# Mutations in a minibinder against pyridoxine/pyridoxamine 5'-phosphate oxidase

The target is pyridoxine/pyridoxamine 5'-phosphate oxidase from Actinomycetes.

Target sequence: MRVEYGSAEKDGSPDLDADWLADGWLALFRAWMADAERAGIAEPNAMVLATVAEGRPVSRSVLCKNADETGITFFTNYDSAKGLELAATPYAAVTFPWYLLGRQIHIRGPVSRVDRQVTKDYWSKRPRGSQLGAWASHQSRPIASRAALLEQLAEVTARFADSEQVPVPPNWGGYLIAPEVVEFWQGREDRVHNRIRVIGGQVERLQP

Starting binder: GYDDFDDDVVDELFKAVGDDDEELKEAFKKKLRAIPDDNKKQKRDLLRVLFIMLKGARFEDPDDDEDADEEFERFMER

Folding the sequences together gives this model.
Amino acid sequence: MRVEYGSAEKDGSPDLDADWLADGWLALFRAWMADAERAGIAEPNAMVLATVAEGRPVSRSVLCKNADETGITFFTNYDSAKGLELAATPYAAVTFPWYLLGRQIHIRGPVSRVDRQVTKDYWSKRPRGSQLGAWASHQSRPIASRAALLEQLAEVTARFADSEQVPVPPNWGGYLIAPEVVEFWQGREDRVHNRIRVIGGQVERLQP
Amino acid sequence: GYDDFDDDVVDELFKAVGDDDEELKEAFKKKLRAIPDDNKKQKRDLLRVLFIMLKGARFEDPDDDEDADEEFERFMER
């Protein structure tokens, strides 16, 4: 069974073309993110993050927290599986899967840690429960039971009971994915979709 | 807002998040009771992290965003 994607006639959106990207990828990325939010997609900033583990692909869903001309940012435990994978192979790919709109954005490039102050600024805005949870979790590592996780939560809440502010853990922070390659995908009812790729200053239409 | 943290608030929390793990619930009651009654901030923090943990995350690094925290605050205001 085929999934029918949107078209200009059906959803009113114009056909994606290379001239939309003459000034780079970011303006269109932001416009499509805003469209996804207006369309009611629950987490429009959710993206599937692909990394490499010993030459093999691994993926999971994370949340994009910032986008600017230098790339896109997400935050994680540096000692998690994805953190260790990025330390070994500092390159990632993401997909924003906005299937309800017949759209996708793919971004891939080198990965680096953001400046520590960027991490601290973002951390200070997280709800306290999230901050405590981040301290308690040895993310990706096995744990015997939910009760054992409760022990870790209880210890952390005791540790920070007298603190108005929970400090950022040393092993928690942001990653920047530089936009080495950005691709915009727009599905059409007749299955001839629009694909435009941006590499640096070069913009190319790709065959479907 | 809740200023007293007893077994009843734990029962209501598990009901609110839809979790029926009785072993976990009893373990949590023990942990909450072990905190001195005048340390209400620590008791509230423990309730908060458990509430958020049990609501679950759909992403590996979830945005434990304003919605989950707002739900917890509404739960505590009952």
């Amino acid at each position: 069974m085929r999934v029918e994607y949107g078209s200009a006639e059906k959803d009113g959106s114009p056909d994606l073309d290379a001239d939309w990207l003459a000034d780079g990828w970011l303006a269109l990325f932001r416009a499509w993110m805003a469209d996804a939010e207006r369309a009611g997609i629950a987490e429009p900033n959710a993206m599937v993050l692909a990394t490499v583990a010993e030459g093999r692909p691994v993926s999971r869903s994370v949340l994009c927290k910032n986008a600017d001309e230098t790339g896109i940012t997400f935050f994680t435990n540096y000692d998690s599986a994805k953190g260790l994978e990025l330390a070994a192979t500092p390159y990632a790919a993401v997909t924003f899967p906005w299937y309800l709109l017949g759209r996708q954005i793919h971004i891939r490039g080198p990965v680096s840690r953001v400046d520590r102050q960027v991490t601290k600024d973002y951390w200070s805005k997280r709800p306290r429960g999230s901050q405590l949870g981040a301290w308690a979790s040895h993310q990706s590592r096995p744990i015997a039971s939910r009760a054992a996780l409760l022990e870790q939560l209880a210890e952390v809440t005791a540790r920070f009971a007298d603190s108005e502010q929970v400090p950022v853990p040393p092993n928690w922070g942001g990653y920047l994915i530089a936009p080495e390659v950005v691709e915009f995908w727009q599905g059409r009812e007749d299955r001839v979709h629009n694909r435009i790729r941006v590499i640096g200053g070069q913009v190319e239409r790709l065959q479907p | 807002g809740y200023d007293d943290f007893d077994d009843d608030v734990v029962d209501e929390l598990f009901k609110a998040v839809g979790d029926d793990d009785e072993e976990l619930k009893e373990a949590f009651k023990k942990k909450l009771r072990a905190i001195p009654d005048d340390n209400k901030k620590q008791k509230r923090d423990l309730l908060r992290v458990l509430f958020i943990m049990l609501k679950g995350a759909r992403f590996e690094d979830p945005d434990d965003d304003e919605d989950a925290d707002e739900e917890f605050e509404r739960f505590m205001e009952r």

All structures and binding effects described here are computed, not measured.

Problem 1. How do the binder mutations Val49→Trp and Asp64→Tyr affect the starting design? Solution. Predicted binding is far weaker, and the starting design stays. Val49, in helix 3, fits against the target's Gly129, Leu132 and Leu153, while loop residue Asp64 pairs with target Arg126. The mutant cannot be placed reliably, so crowding by tryptophan and loss of the charge pair are only possible causes.

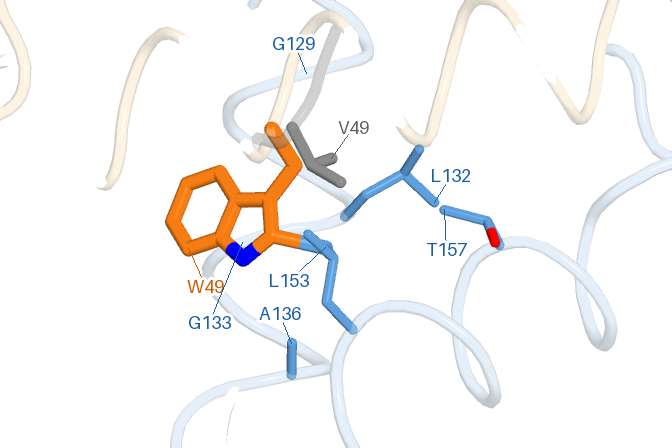
Val49→Trp near target Gly129, Leu132 and Leu153, with the old side chain gray, the new one orange and target residues blue. Dashes in these pictures mark polar contacts in a single prediction; the text follows the consensus of the predictions, so the two can differ.

Problem 2. What follows from Met53→Phe in helix 3 and Asp63→Glu in the following loop? Solution. The calculation favors this mutant, which becomes the best design so far. Phe53 keeps methionine's contacts with target Leu149 and Leu153 and adds Gly133. Whereas Asp63 has no stable partner, Glu63 lies against target Ser130, Gly133 and Ala134 and makes backbone hydrogen bonds to Arg126 and Ser130. Either mutation could contribute.

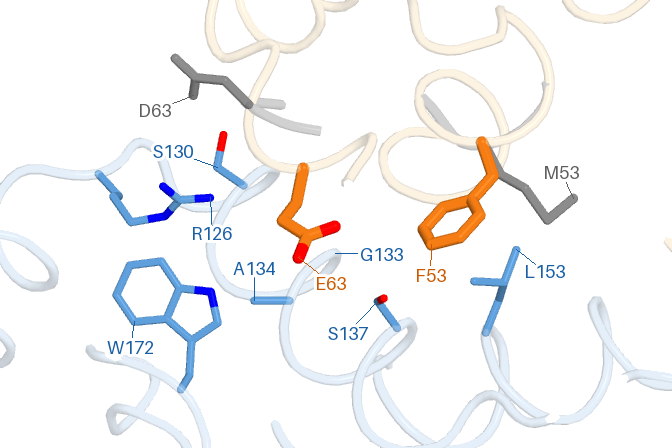
Asp63→Glu and Met53→Phe near target Ser130, Gly133 and Leu153, with the old binder superimposed on the new pose.

Problem 3. Do Asp21→Glu and Lys31→Ser help or hurt the best design so far? Solution. They are predicted to impair binding and are dropped. Either acid at loop position 21 pairs with target Arg146. The likelier cause is in helix 2, where serine loses lysine's salt bridge to target Glu151 and hardly reaches Leu150.

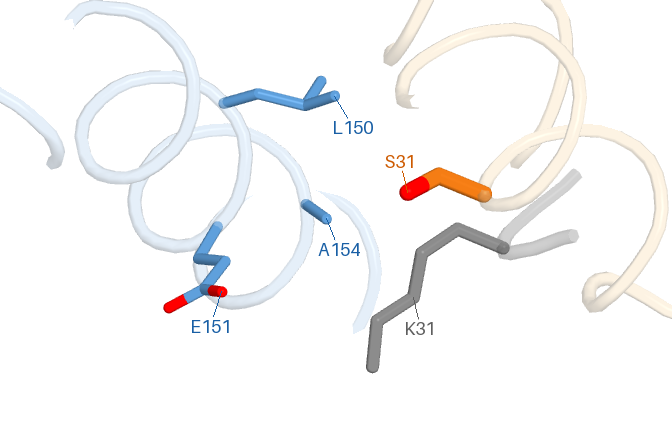
Lys31→Ser beside target Leu150, Glu151 and Ala154.

Problem 4. How does a mutant with Asp20→Pro, Lys25→Ile and Glu63→Met fare? Solution. The modelled interaction gets weaker, so none is kept. Met63 retains target Arg126 and Gly133 but loses Ser130 and Ala134, suggesting that this partly polar site suits an acid better. Binder positions 20 and 25 make no lasting target contact, though they could affect the fold.

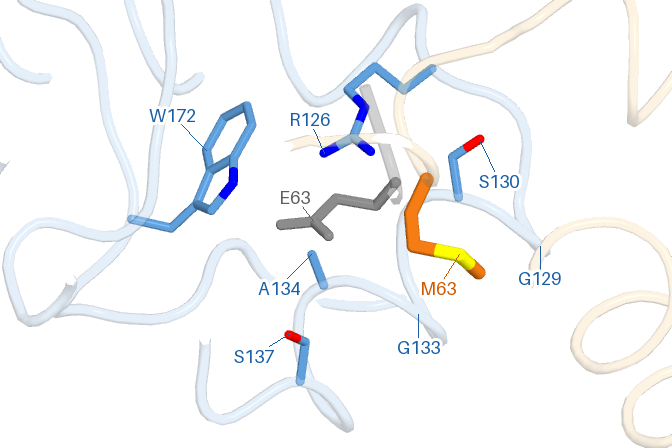
Glu63→Met near target Arg126, Ser130, Gly133 and Ala134.

Problem 5. What is the effect of Leu54→Ile with Arg58→Lys? Solution. The pair is predicted to be neutral and is not adopted. Both side chains at helix position 54 only graze target Arg146, and lysine preserves the positive charge that pairs loop position 58 with target Glu43.

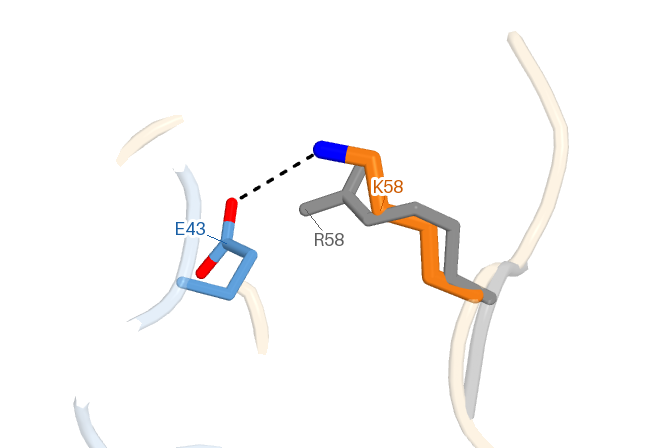
Arg58→Lys beside target Glu43.

Problem 6. What happens with Ile52→Val and Asp65→Tyr? Solution. Predicted binding is stronger, and both are carried forward. The smaller Val52 still rests on target Gly129. In the loop, Tyr65 lies against target Glu43, where aspartate has no stable contact; an uncharged ring plausibly suits that acidic neighbor better. Binder Arg48, Glu63 and Glu66 also gain contacts with target Arg128, Ser137 and Tyr122, respectively.

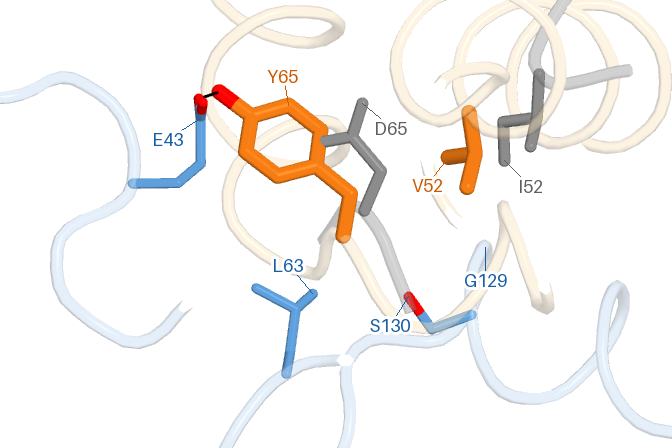
Asp65→Tyr and Ile52→Val with target Glu43, Leu63, Gly129 and Ser130.

Problem 7. How do Gln42→Pro and Tyr65→Leu compare with the best design so far? Solution. The calculation strongly disfavors them, and they are discarded. Gln42 touches target Ala158 and Ala161, whereas proline keeps only Ala161 and may distort helix 3. Leu65 merely brushes target Glu43, against which tyrosine sits closely. The two effects cannot be separated.

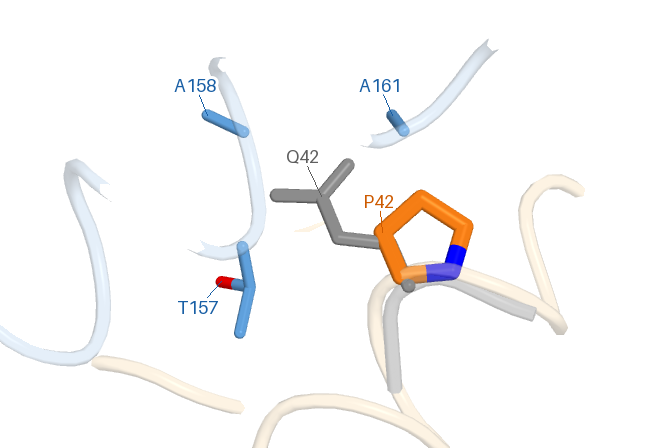
Gln42→Pro near target Thr157, Ala158 and Ala161.

Problem 8. What do Phe53→His, Glu63→Gly and Glu66→Pro do together? Solution. They are predicted to be deleterious and are not retained. His53 loses target Gly133, and Gly63 keeps only a backbone hydrogen bond to target Ser130. Glu66, in helix 4, forms salt bridges with target Lys65 and Arg126 and a hydrogen bond with Tyr122. Proline, with no carboxylate, makes none of these.

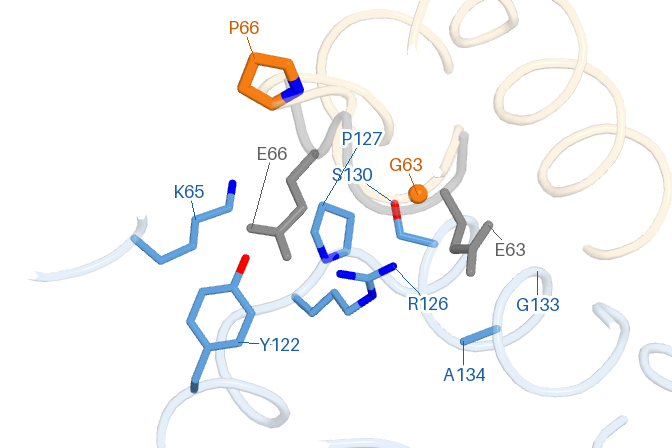
Glu63→Gly and Glu66→Pro near target Lys65, Tyr122, Arg126 and Ser130.

Problem 9. What results from Phe53→Met, Arg58→Ser and Glu63→Asp? Solution. Predicted binding is about the same, and the best design so far stands. Ser58 loses the salt bridge to target Glu43, and Met53 keeps target Gly133 and Leu153 but not Leu149. Asp63 gives up target Ser137 yet gains a salt bridge to Arg126, which may compensate. In this setting, the starting residues at 53 and 63 appear serviceable.

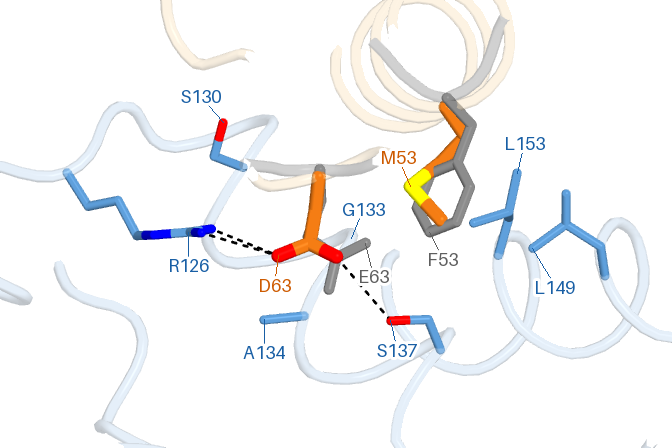
Glu63→Asp and Phe53→Met near target Arg126, Gly133, Leu149 and Leu153.

Problem 10. How does the design respond to Asp45→Tyr and Glu66→Asp? Solution. The modelled interaction gets much weaker, and neither is kept. In helix 3, Tyr45 loses aspartate's salt bridge to target Arg128 and its contact with Leu132. The shorter Asp66 keeps both salt bridges and finds target Asn45, but lets go of Tyr122 and Pro127. Lost charge and lost reach may both matter.

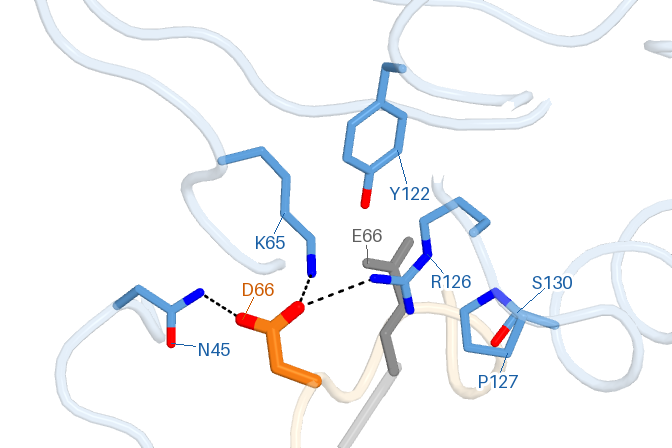
Glu66→Asp among target Asn45, Lys65, Tyr122 and Arg126.

Problem 11. What is expected of Tyr65→Leu with Glu66→Asn? Solution. Predicted binding is weaker, so the mutant is set aside. Leu65 maintains contact with target Glu43 here. Neutral Asn66 trades glutamate's contacts, including the salt bridges to target Lys65 and Arg126, for a hydrogen bond to Asn45, probably a poor exchange at this basic patch.

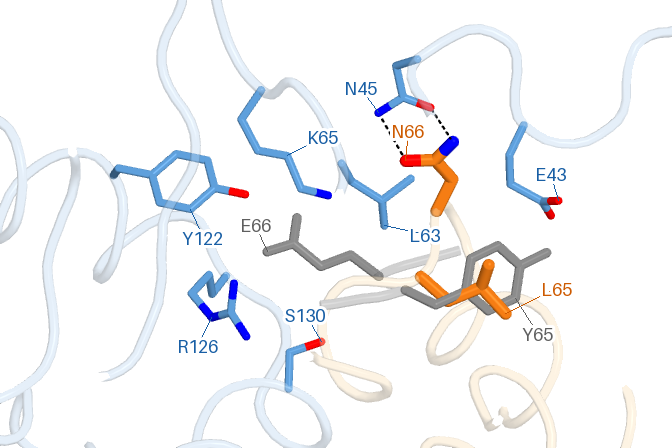
Glu66→Asn and Tyr65→Leu near target Glu43, Asn45, Lys65 and Arg126.

Problem 12. Where do Phe59→Trp, Glu66→Asp and Asp69→Gly lead? Solution. The combination is disfavored by the calculation and dropped. Loop residue Trp59 keeps target Glu43, Ser61 and Leu63 but loses Ala46. Asp66 holds its polar partners but no longer rests on target Pro127. In helix 4, Gly69 lacks aspartate's hydrogen bonds to the target backbone at Arg128 and Gly129. Binder Glu60 also loses target Ser61 and Lys82, so the cost may be shared.

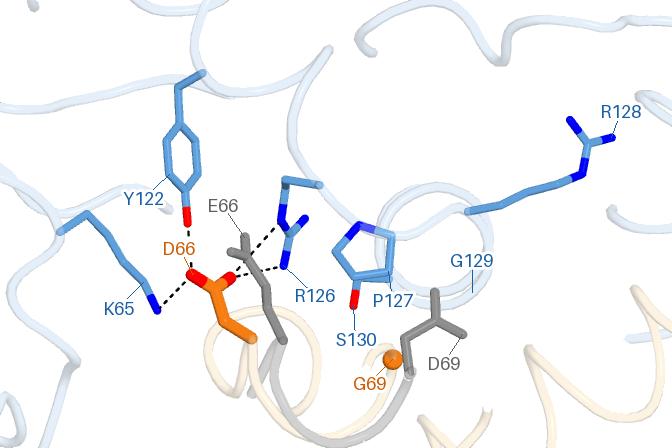
Glu66→Asp and Asp69→Gly near target Lys65, Pro127, Arg128 and Gly129.

Problem 13. What do Arg48→Glu and Glu63→Gly change? Solution. They are predicted to impair binding greatly and are rejected. In helix 3, Glu48 gains a hydrogen bond to the backbone of target Gly129 but loses contact with Arg128. Gly63 again forfeits target Arg126, Gly133, Ala134 and Ser137, and its flexibility may loosen the loop.

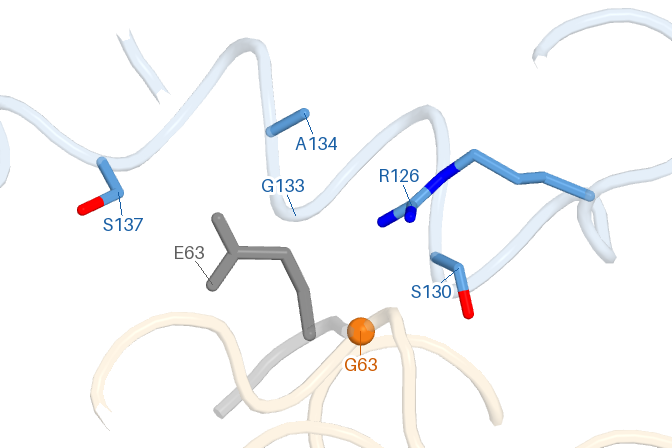
Glu63→Gly near target Arg126, Gly133, Ala134 and Ser137.

Problem 14. How does a mutant with Phe28→Leu, Leu47→Met and Glu60→Asp fare? Solution. It is predicted to improve binding and becomes the best design so far. Leu28, in helix 2, still meets target Leu150, and neither residue at 47 has a stable target partner. Loop residue Asp60 keeps the backbone hydrogen bond to target Ser61 and the salt bridge to Lys82, but loses the one to Arg60. Binder Asp21 and Lys31 gain packing against target Arg146 and Ala154, respectively, though the contacts do not clearly explain the gain.

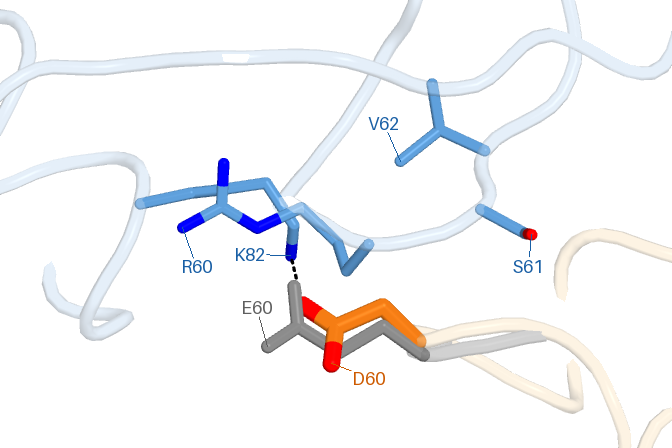
Glu60→Asp beside target Arg60, Ser61, Val62 and Lys82.

Problem 15. What is the effect of Val52→Leu and Asp64→Val? Solution. Predicted binding is far weaker, and neither is adopted. Leu52 still meets target Gly129, but nonpolar Val64 loses the salt bridge to target Arg126 and the backbone hydrogen bond to Lys65. The binder shifts, and its Phe53 leaves target Gly133 and Leu153. The lost loop anchor is a plausible cause, although leucine's shape may contribute.

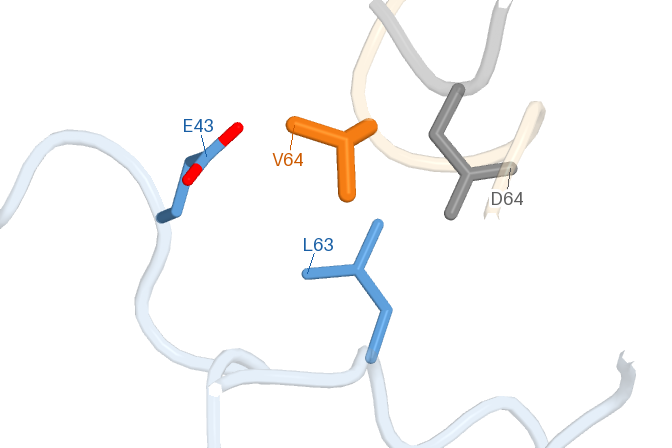
Asp64→Val near target Glu43 and Leu63, with the old binder superimposed on the new pose.

The best design overall is mutant 14, with far stronger predicted binding than the start. It carries Phe28→Leu, Leu47→Met, Ile52→Val, Met53→Phe, Glu60→Asp, Asp63→Glu and Asp65→Tyr.

Final binder: GYDDFDDDVVDELFKAVGDDDEELKEALKKKLRAIPDDNKKQKRDLMRVLFVFLKGARFDDPEDYEDADEEFERFMER

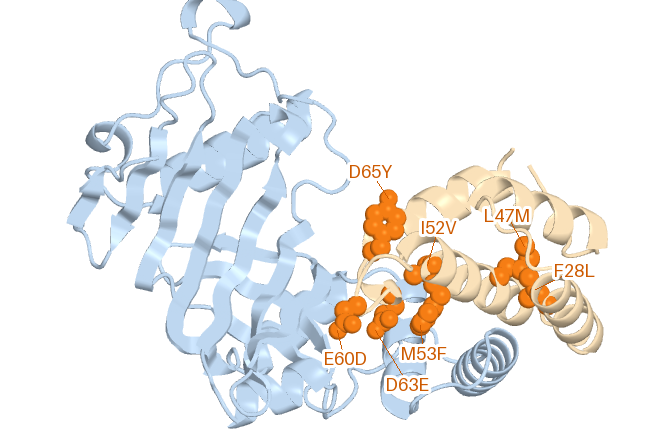
The final complex, with the target pale blue, the binder pale orange and side chains that differ from the start as orange spheres.

The predictions favor a binder with nonpolar helical faces: Leu24 and Leu28 against target Leu150, and Leu46, Val49 and phenylalanine or methionine at 53 around target Leu153. Compact Val52 covers target Gly129, while the rings of Phe59 and Tyr65 lie against target Glu43.

They also favor acids facing the target's basic residues: binder positions 19 and 21 at Arg146, 45 at Arg128, 60 and 61 at Lys82, 64 at Arg126, and 66, preferably glutamate, at Lys65 and Arg126. Either acid suits binder position 63, and Lys31 complements target Glu151.

Because the mutations come in groups, the cautions are inferences. The predictions argue against removing the charge at binder positions 31, 45, 63, 64, 66 or 69, putting tryptophan at 49 or 59, and placing proline in the contacting helices.